# Designing a minibinder against HemY

The target is the heme biosynthesis protein HemY from Bacillaceae.

Target sequence: MEVFITNEAINVINETASLQEDQVLFIQYETDGCGCVVSGVSQLVELKEQDITDRELLIETTPLPFRVAIEKRVEWIYDEKLIIDFSKNANMLQLKSPNQMINPRMSFMSWSKSTQNV

Starting binder: GILKIFLKDPEEFTEFFFNFLEKLEKEAEKFSLEEQEKIYNFVLKFMFNLFKDEFSNLPPSEEIDELVDFYQKFMLRLTMLKHEVKLKIEAQ

Backbone model:
Amino acid sequence: MEVFITNEAINVINETASLQEDQVLFIQYETDGCGCVVSGVSQLVELKEQDITDRELLIETTPLPFRVAIEKRVEWIYDEKLIIDFSKNANMLQLKSPNQMINPRMSFMSWSKSTQNV
Amino acid sequence: GILKIFLKDPEEFTEFFFNFLEKLEKEAEKFSLEEQEKIYNFVLKFMFNLFKDEFSNLPPSEEIDELVDFYQKFMLRLTMLKHEVKLKIEAQ
């Protein structure tokens, strides 16, 4: 799996947050409060590198500067290539592949990471 | 664009696409697993091309958010159907 990122998305992420050297981006697959149906959406959050487990893939963006964690359990939803883009007119990040719009309006939540299944 | 069509009757629009998907699943079963995967890939690409420009170009609104919600639910269901076929191919 490869993760591409546009210059526009890099700029917006850097404007929204100041990632430290021990932090990565995390494409979190957020399910609703019931958690029992496949009805989740992807969102972008900050994650401390120390909280990455064997349940995640860690991938460097092309181009740099980010590293991106992705949950292995939902890898099948994503294609071999992901693109993190920004829509100026929608004022939102997008998660897509060359042939798919996976989340046309992806939020970036700059907040404490949620506890990963403890 | 497609947002204007959706807004005329969002419930009817939604029913049309999910009824299409239900029929597609039944008709696809008549084909080989490899052909079924190609069919689902084609529909995924068709839906992407149909919606991509509006999602990238229209400003924020409740109306576009409703269309995005429809799109995400539909595309997830379609992706699940493709994945089920892919798993069957791998099990051969």
């Amino acid at each position: 799996m490869e993760v591409f990122i546009t210059n526009e998305a890099i700029n917006v992420i850097n404007e929204t947050a100041s990632l430290q050297e021990d932090q990565v981006l995390f494409i979190q697959y957020e399910t609703d409060g019931c958690g029992c149906v496949v009805s989740g959406v992807s969102q972008l959050v900050e994650l401390k590198e120390q909280d990455i487990t064997d349940r995640e893939l860690l991938i460097e963006t092309t181009p740099l500067p980010f590293r991106v964690a992705i949950e292995k359990r939902v890898e099948w939803i994503y294609d071999e290539k992901l693109i993190i883009d920004f829509s100026k007119n929608a004022n939102m990040l997008q998660l897509k592949s060359p042939n798919q719009m996976i989340n046309p309006r992806m939020s970036f939540m700059s907040w404490s990471k949620s506890t990963q299944n403890v | 664009g497609i947002l204007k069509i959706f807004l005329k009757d969002p419930e009817e629009f939604t029913e049309f696409f999910f009824n299409f998907l239900e029929k597609l699943e039944k008709e696809a079963e008549k084909f080989s697993l490899e052909e079924q995967e190609k069919i689902y890939n084609f529909v995924l690409k068709f839906m992407f091309n149909l919606f991509k420009d509006e999602f990238s170009n229209l400003p924020p609104s409740e109306e576009i958010d409703e269309l995005v919600d429809f799109y995400q639910k539909f595309m997830l269901r379609l992706t699940m159907l493709k994945h089920e076929v892919k798993l069957k191919i791998e099990a051969q």

All structures here are computed, so every effect on binding is a prediction rather than a measurement.

## Step 1

Which is predicted to bind more tightly, I64E/Y71W/Q72V or the reference (the best design so far, initially the starting binder)?

Result: The reference. Its I64 rests against target R105, Y71 hydrogen-bonds to the backbone of target M101, and Q72 bonds to target N103. The variant cannot be placed reliably, and no single substitution can be blamed.

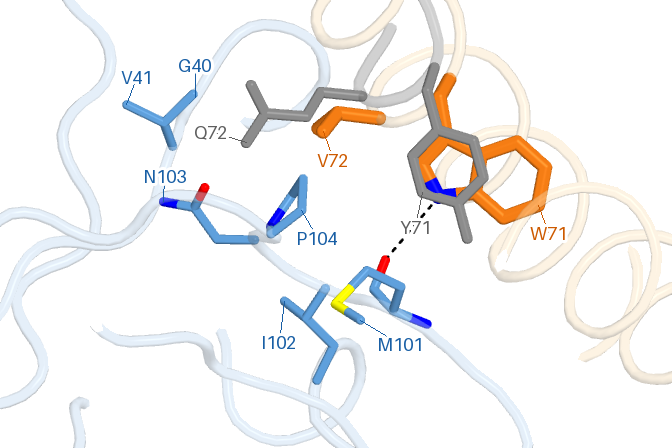
Q72V and Y71W near target M101, N103 and P104, with old side chains gray, new ones orange and target residues blue. In every panel, a dashed line is a polar contact in that particular model; the text counts only contacts that most of the models share.

## Step 2

In what direction, if any, would Y71V move predicted binding?

Result: Downward. The tyrosine, in binder helix 4, both lies against target M101 and bonds to its backbone. Valine probably lacks the reach for this, has no hydroxyl, and leaves the binding pose uncertain.

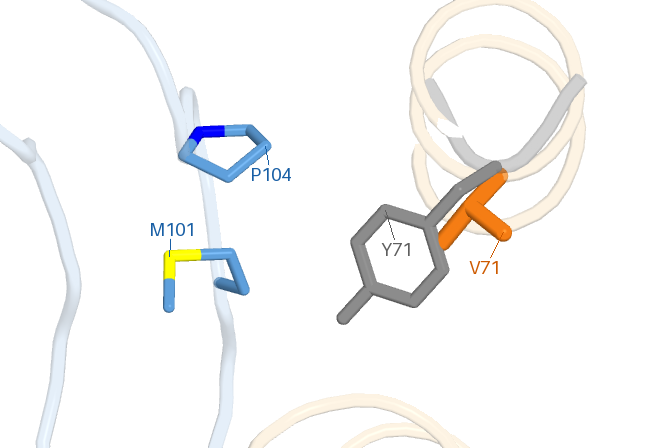
Y71V near target M101 and P104.

## Step 3

Is M75N expected to bind less or more avidly than the reference?

Result: More avidly. Methionine in helix 4 only grazes target Q100, whereas asparagine hydrogen-bonds to it. Pairing two amides likely explains the gain, and M75N is kept.

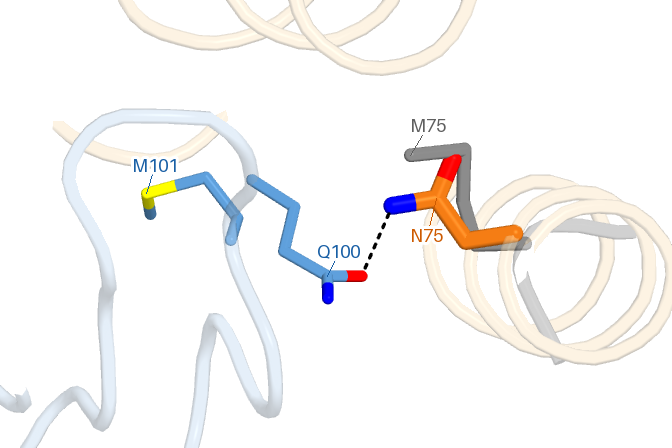
M75N near target Q100 and M101.

## Step 4

If the binder carried N41I/L76F/M80F, would its modelled binding get stronger?

Result: Yes, and all three are kept. Binder F76 retains leucine's contacts with target V38 and I77 and adds S39 and W76, suggesting that a ring covers this largely nonpolar patch better. Binder F80 keeps target W76 but loses V38. In helix 3, I41 brushes target N99 and L44 now meets target Q100. The individual contributions are unresolved.

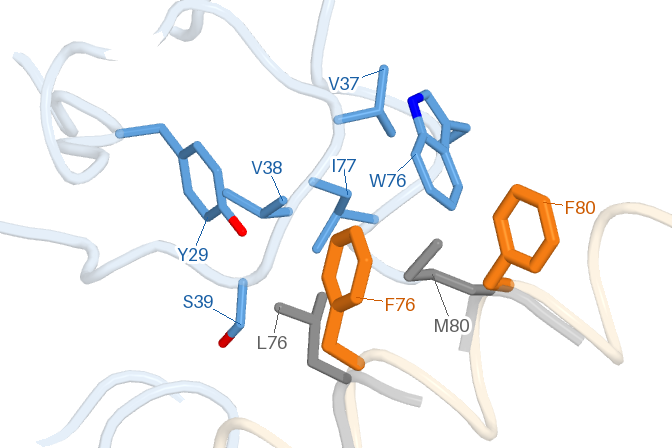
L76F and M80F near target V38, S39, W76 and I77.

## Step 5

What is the predicted binding consequence of F48R/P60A?

Result: Greatly reduced binding. F48 in helix 3 spans target N99, Q100 and M101, while arginine engages only Q100, despite adding a hydrogen bond. Alanine loosens the binder loop's contact with target A90. Backbone bonds to target S87 and R105 also vanish, and a new salt bridge to R105 apparently cannot compensate.

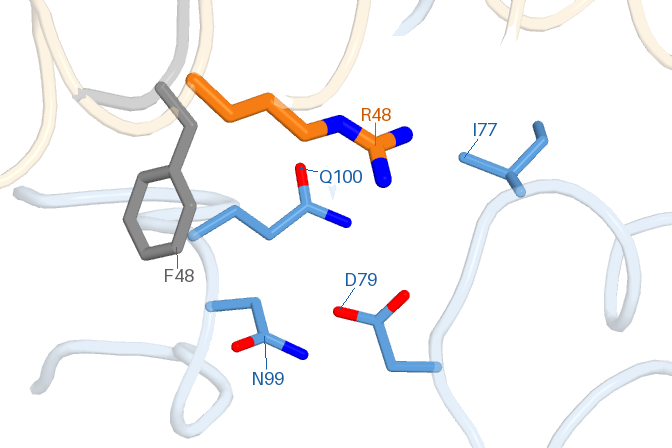
F48R near target N99 and Q100, with the old binder laid onto the new pose.

## Step 6

Should S56D/N75M/F76L be expected to bind better or worse than the reference?

Result: Far worse. Binder D56 keeps the bond to target Q94 but loses the backbone bond to S87. The two reversions give up the hydrogen bond to target Q100 and the packing on target S39 and W76. Any of these losses may contribute.

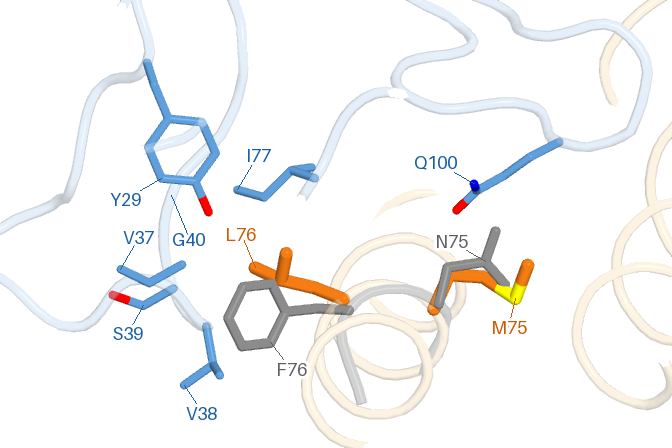
F76L and N75M near target V38, S39, I77 and Q100.

## Step 7

Compare Y71H/K73P/T79S with the reference: which is computed to bind more tightly?

Result: The reference, by a wide margin. There, Y71 holds target M101, K73 skims target S39, and T79 sits against target W76 and I77. The variant has no dependable pose. Proline may disrupt helix 4, and the two smaller side chains may cost packing.

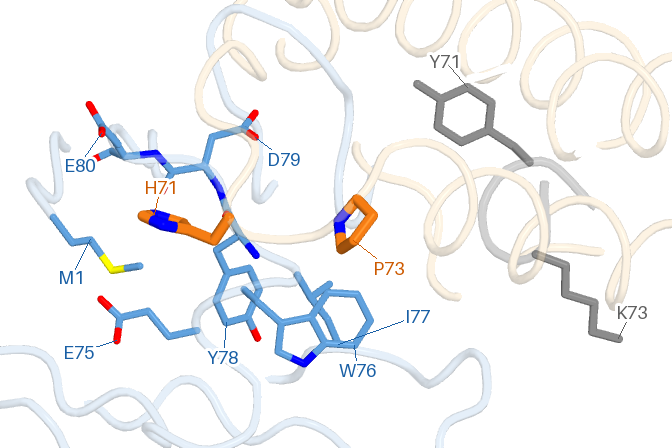
Y71H and K73P, with the variant laid onto the earlier design's pose and target W76, I77 and D79 drawn.

## Step 8

Which way, if any, does F48M/S56N/L58K shift predicted binding?

Result: Upward, and all three carry forward. Flexible, nonpolar M48 still covers target N99, Q100 and M101, N56 preserves the bonds to target S87 and Q94, and K58 keeps the backbone bond to target R105. Binder I41 settles against target N99 and N57 bonds to target N89, while F55 loses a backbone bond. These shifts do not clearly explain the gain.

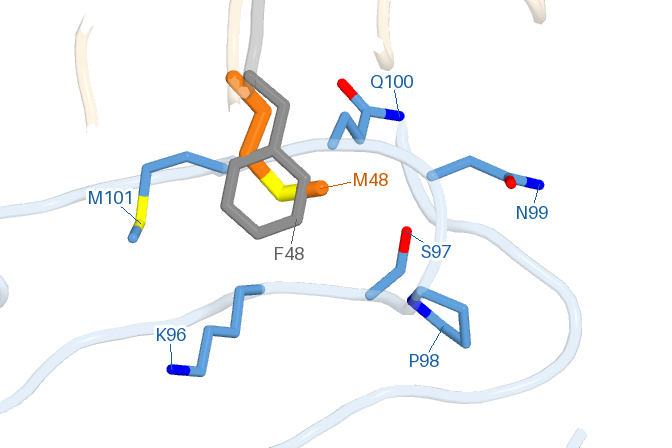
F48M near target N99, Q100 and M101.

## Step 9

Is K45H/Q72H predicted to bind less or more avidly than the reference?

Result: More avidly, so both are kept. Binder H45 retains lysine's contacts with target N99 and adds a bond to the backbone of P98. Binder H72 still bonds to target N103 and now packs against it and V41. A compact ring that can hydrogen-bond may suit either site or both.

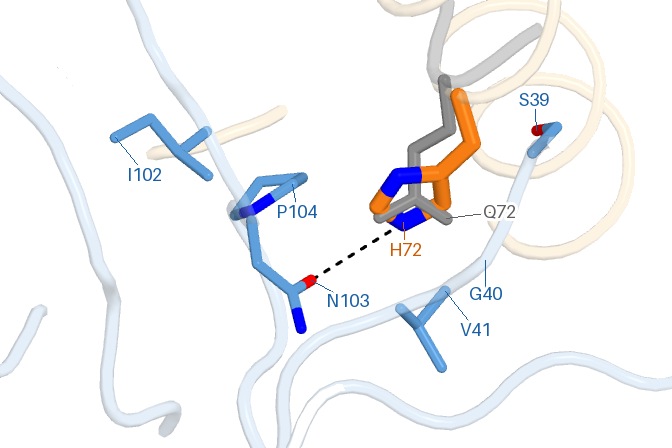
Q72H near target V41 and N103.

## Step 10

Would N56S/Y71V strengthen modelled binding?

Result: No, it weakens. Binder V71 loses hold of target M101, S56 lacks asparagine's backbone bond to target A90, and N75 no longer bonds to target Q100. Step 2 makes the missing tyrosine the likelier cause.

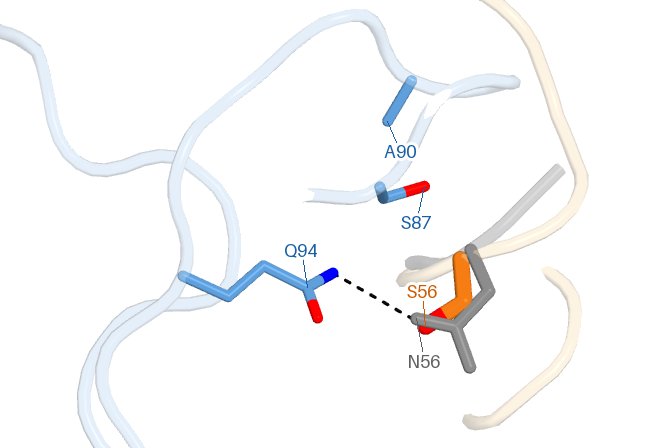
N56S near target S87, A90 and Q94.

## Step 11

What does N57H/K82V do to predicted binding?

Result: It reduces it sharply. Histidine gives up the hydrogen bond from helix 3 to target N89, and uncharged valine removes the salt bridge from helix 4 to target D79. Binder H45 and F55 also lose contacts, so the damage may extend beyond the substituted sites.

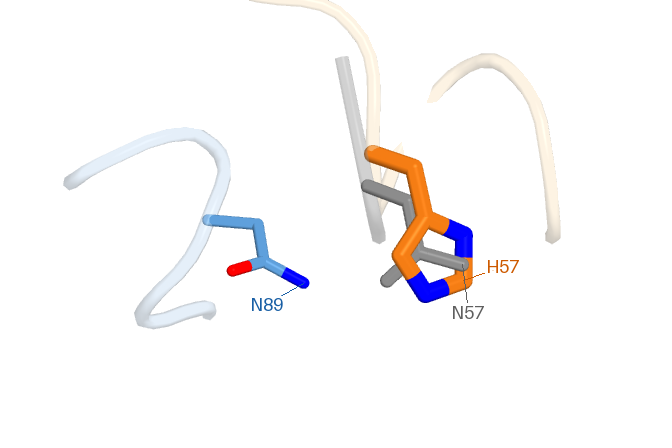
N57H near target N89.

## Step 12

Is N56Y/K82N/H83F expected to bind better or worse than the reference?

Result: Worse. Binder Y56 trades hydrogen bonds with target A90 and Q94 for packing and a bond to K96, while F83 lies on target W76 as histidine did. The salt bridge to target D79 is again lost, a plausible but unisolated cause.

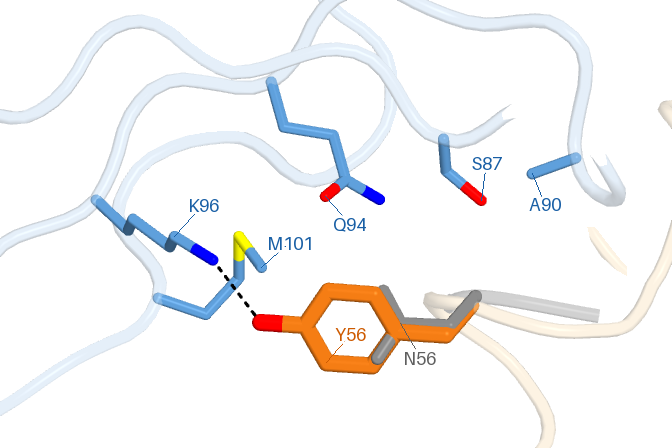
N56Y near target Q94, K96 and M101.

## Step 13

Between E22D and the reference, which is predicted to bind more tightly?

Result: Neither; they look equivalent, and the reference stays. Neither acid at this helix 2 position makes lasting contact with the target, which probably explains the indifference.

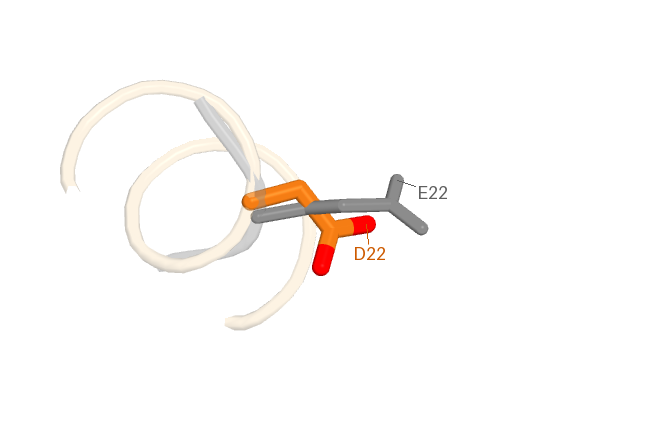
E22D, with no target residue close enough to draw.

## Step 14

In what direction, if any, does I41L/N75V move computed binding?

Result: Downward. Binder L41 still meets target N99, but nonpolar V75 cannot supply the hydrogen bond to target Q100 that appeared useful in step 3. Links to target P98, A90 and D79 also disappear.

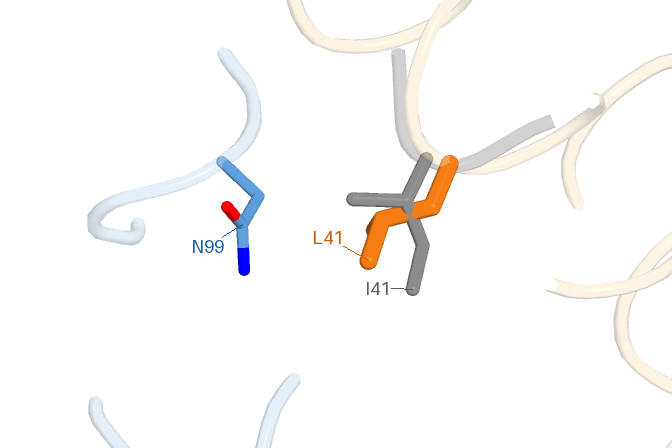
I41L near target N99.

## Step 15

Is N57D/I64Q modelled to bind less or more avidly than the reference?

Result: About equally, and it is not adopted. Binder D57 loses the hydrogen bond to target N89, while Q64 gains one to target R105. The effects may cancel, or both may be small.

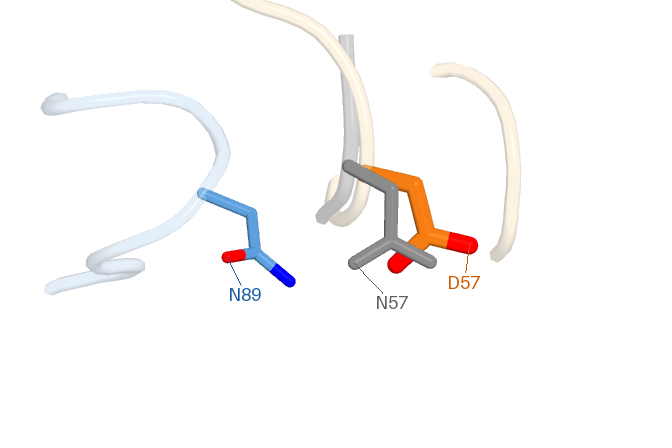
N57D near target N89.

## Step 16

If the binder carried L44M, would predicted binding get stronger?

Result: No, it stays about the same, and leucine remains. Both nonpolar side chains lean on target Q100 from helix 3, so methionine seems to offer its amide little that is new.

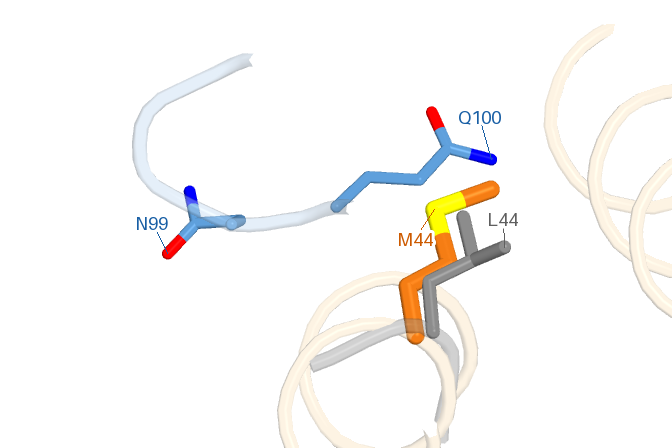
L44M near target N99 and Q100.

## Step 17

What is the computed binding consequence of L44Q?

Result: Enhanced binding, and L44Q is kept. Glutamine preserves the packing against target Q100 and adds a hydrogen bond to it. Neither leucine nor methionine makes that bond, so it likely accounts for the gain.

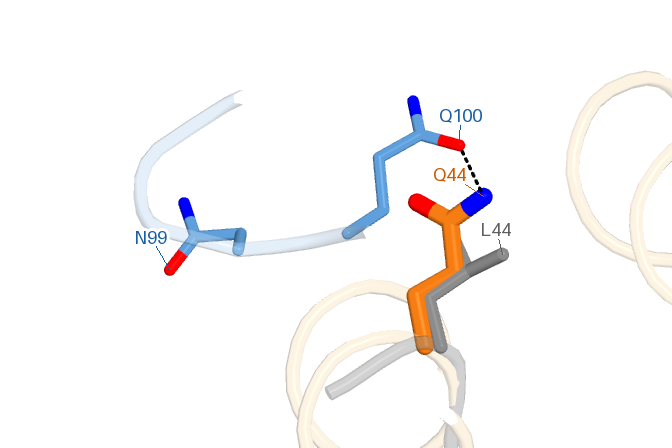
L44Q near target N99 and Q100.

## Step 18

Is E29K/Q44L/F76L predicted to bind better or worse than the reference?

Result: Worse. Binder L44 forfeits glutamine's bond to target Q100, and L76 reaches only target V38, where phenylalanine also covers V37, S39 and W76. Binder position 29 makes no regular target contact, so the two reversions are the likelier causes.

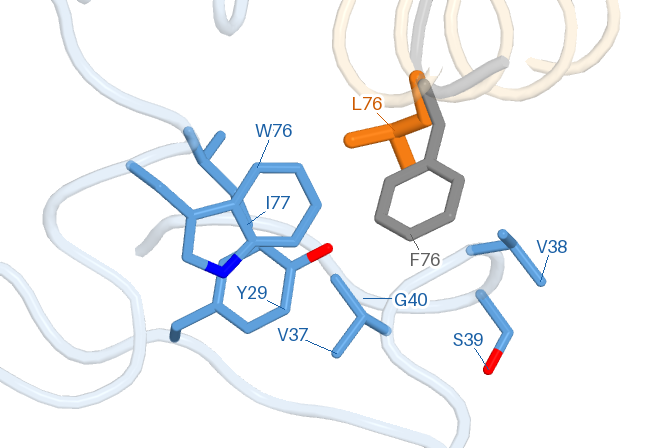
F76L near target V37, V38, S39 and W76.

## Step 19

Compare Q44E/Y71R with the reference: which is expected to bind more tightly?

Result: The reference, by far. Binder E44 loses the bond to target Q100 and puts a negative charge near target D79, probably repelling it. R71 keeps the contacts with target M101 and adds a bond to the backbone of I102, so its contacts do not explain the drop, though its own effect is untested.

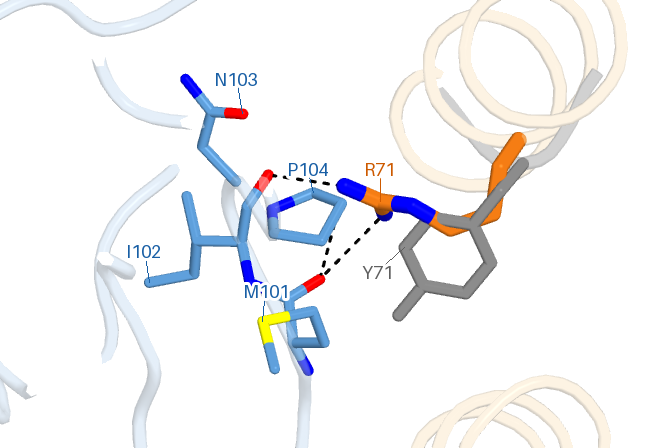
Y71R near target M101 and I102.

## Which design comes out best?

The design from step 17 is predicted to bind far better than the start, with a confidently modelled interface. It carries N41I/L44Q/K45H/F48M/S56N/L58K/Q72H/M75N/L76F/M80F.

Final binder: GILKIFLKDPEEFTEFFFNFLEKLEKEAEKFSLEEQEKIYIFVQHFMMNLFKDEFNNKPPSEEIDELVDFYHKFNFRLTFLKHEVKLKIEAQ

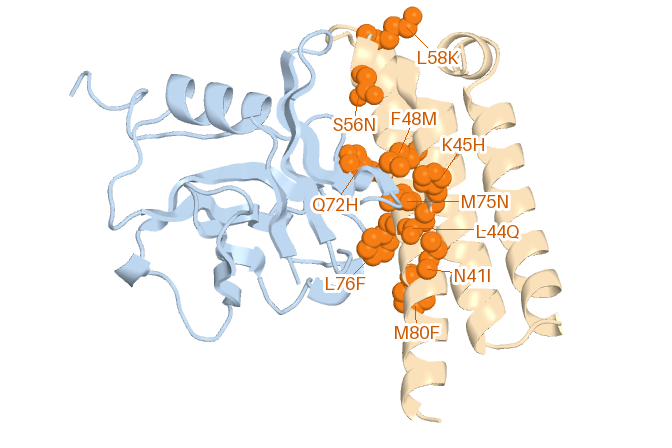
The final complex, with the target pale blue, the binder pale orange and side chains that differ from the start as orange spheres.

## What does this target want from a binder?

The predictions favor an interface carried by binder helices 3 and 4. The clearest evidence, from single substitutions, supports amides at binder 44 and 75 that hydrogen-bond to target Q100, and tyrosine at 71 against target M101.

Combined substitutions suggest further preferences: phenylalanine at binder 76 over target V38 and W76, a sizeable nonpolar side chain at 48 along target N99 to M101, histidines at 45 and 72, and lysine at 82 opposite target D79. Binder residues 56 to 58 add hydrogen bonds, partly through backbone atoms, while 79, 80 and 83 pack around target W76.

The predictions disfavor valine at binder 71 and nonpolar replacements for the amides facing target Q100. More tentatively, they argue against an acid at binder 44, arginine at 48, proline within helix 4 and losing the positive charge at 82.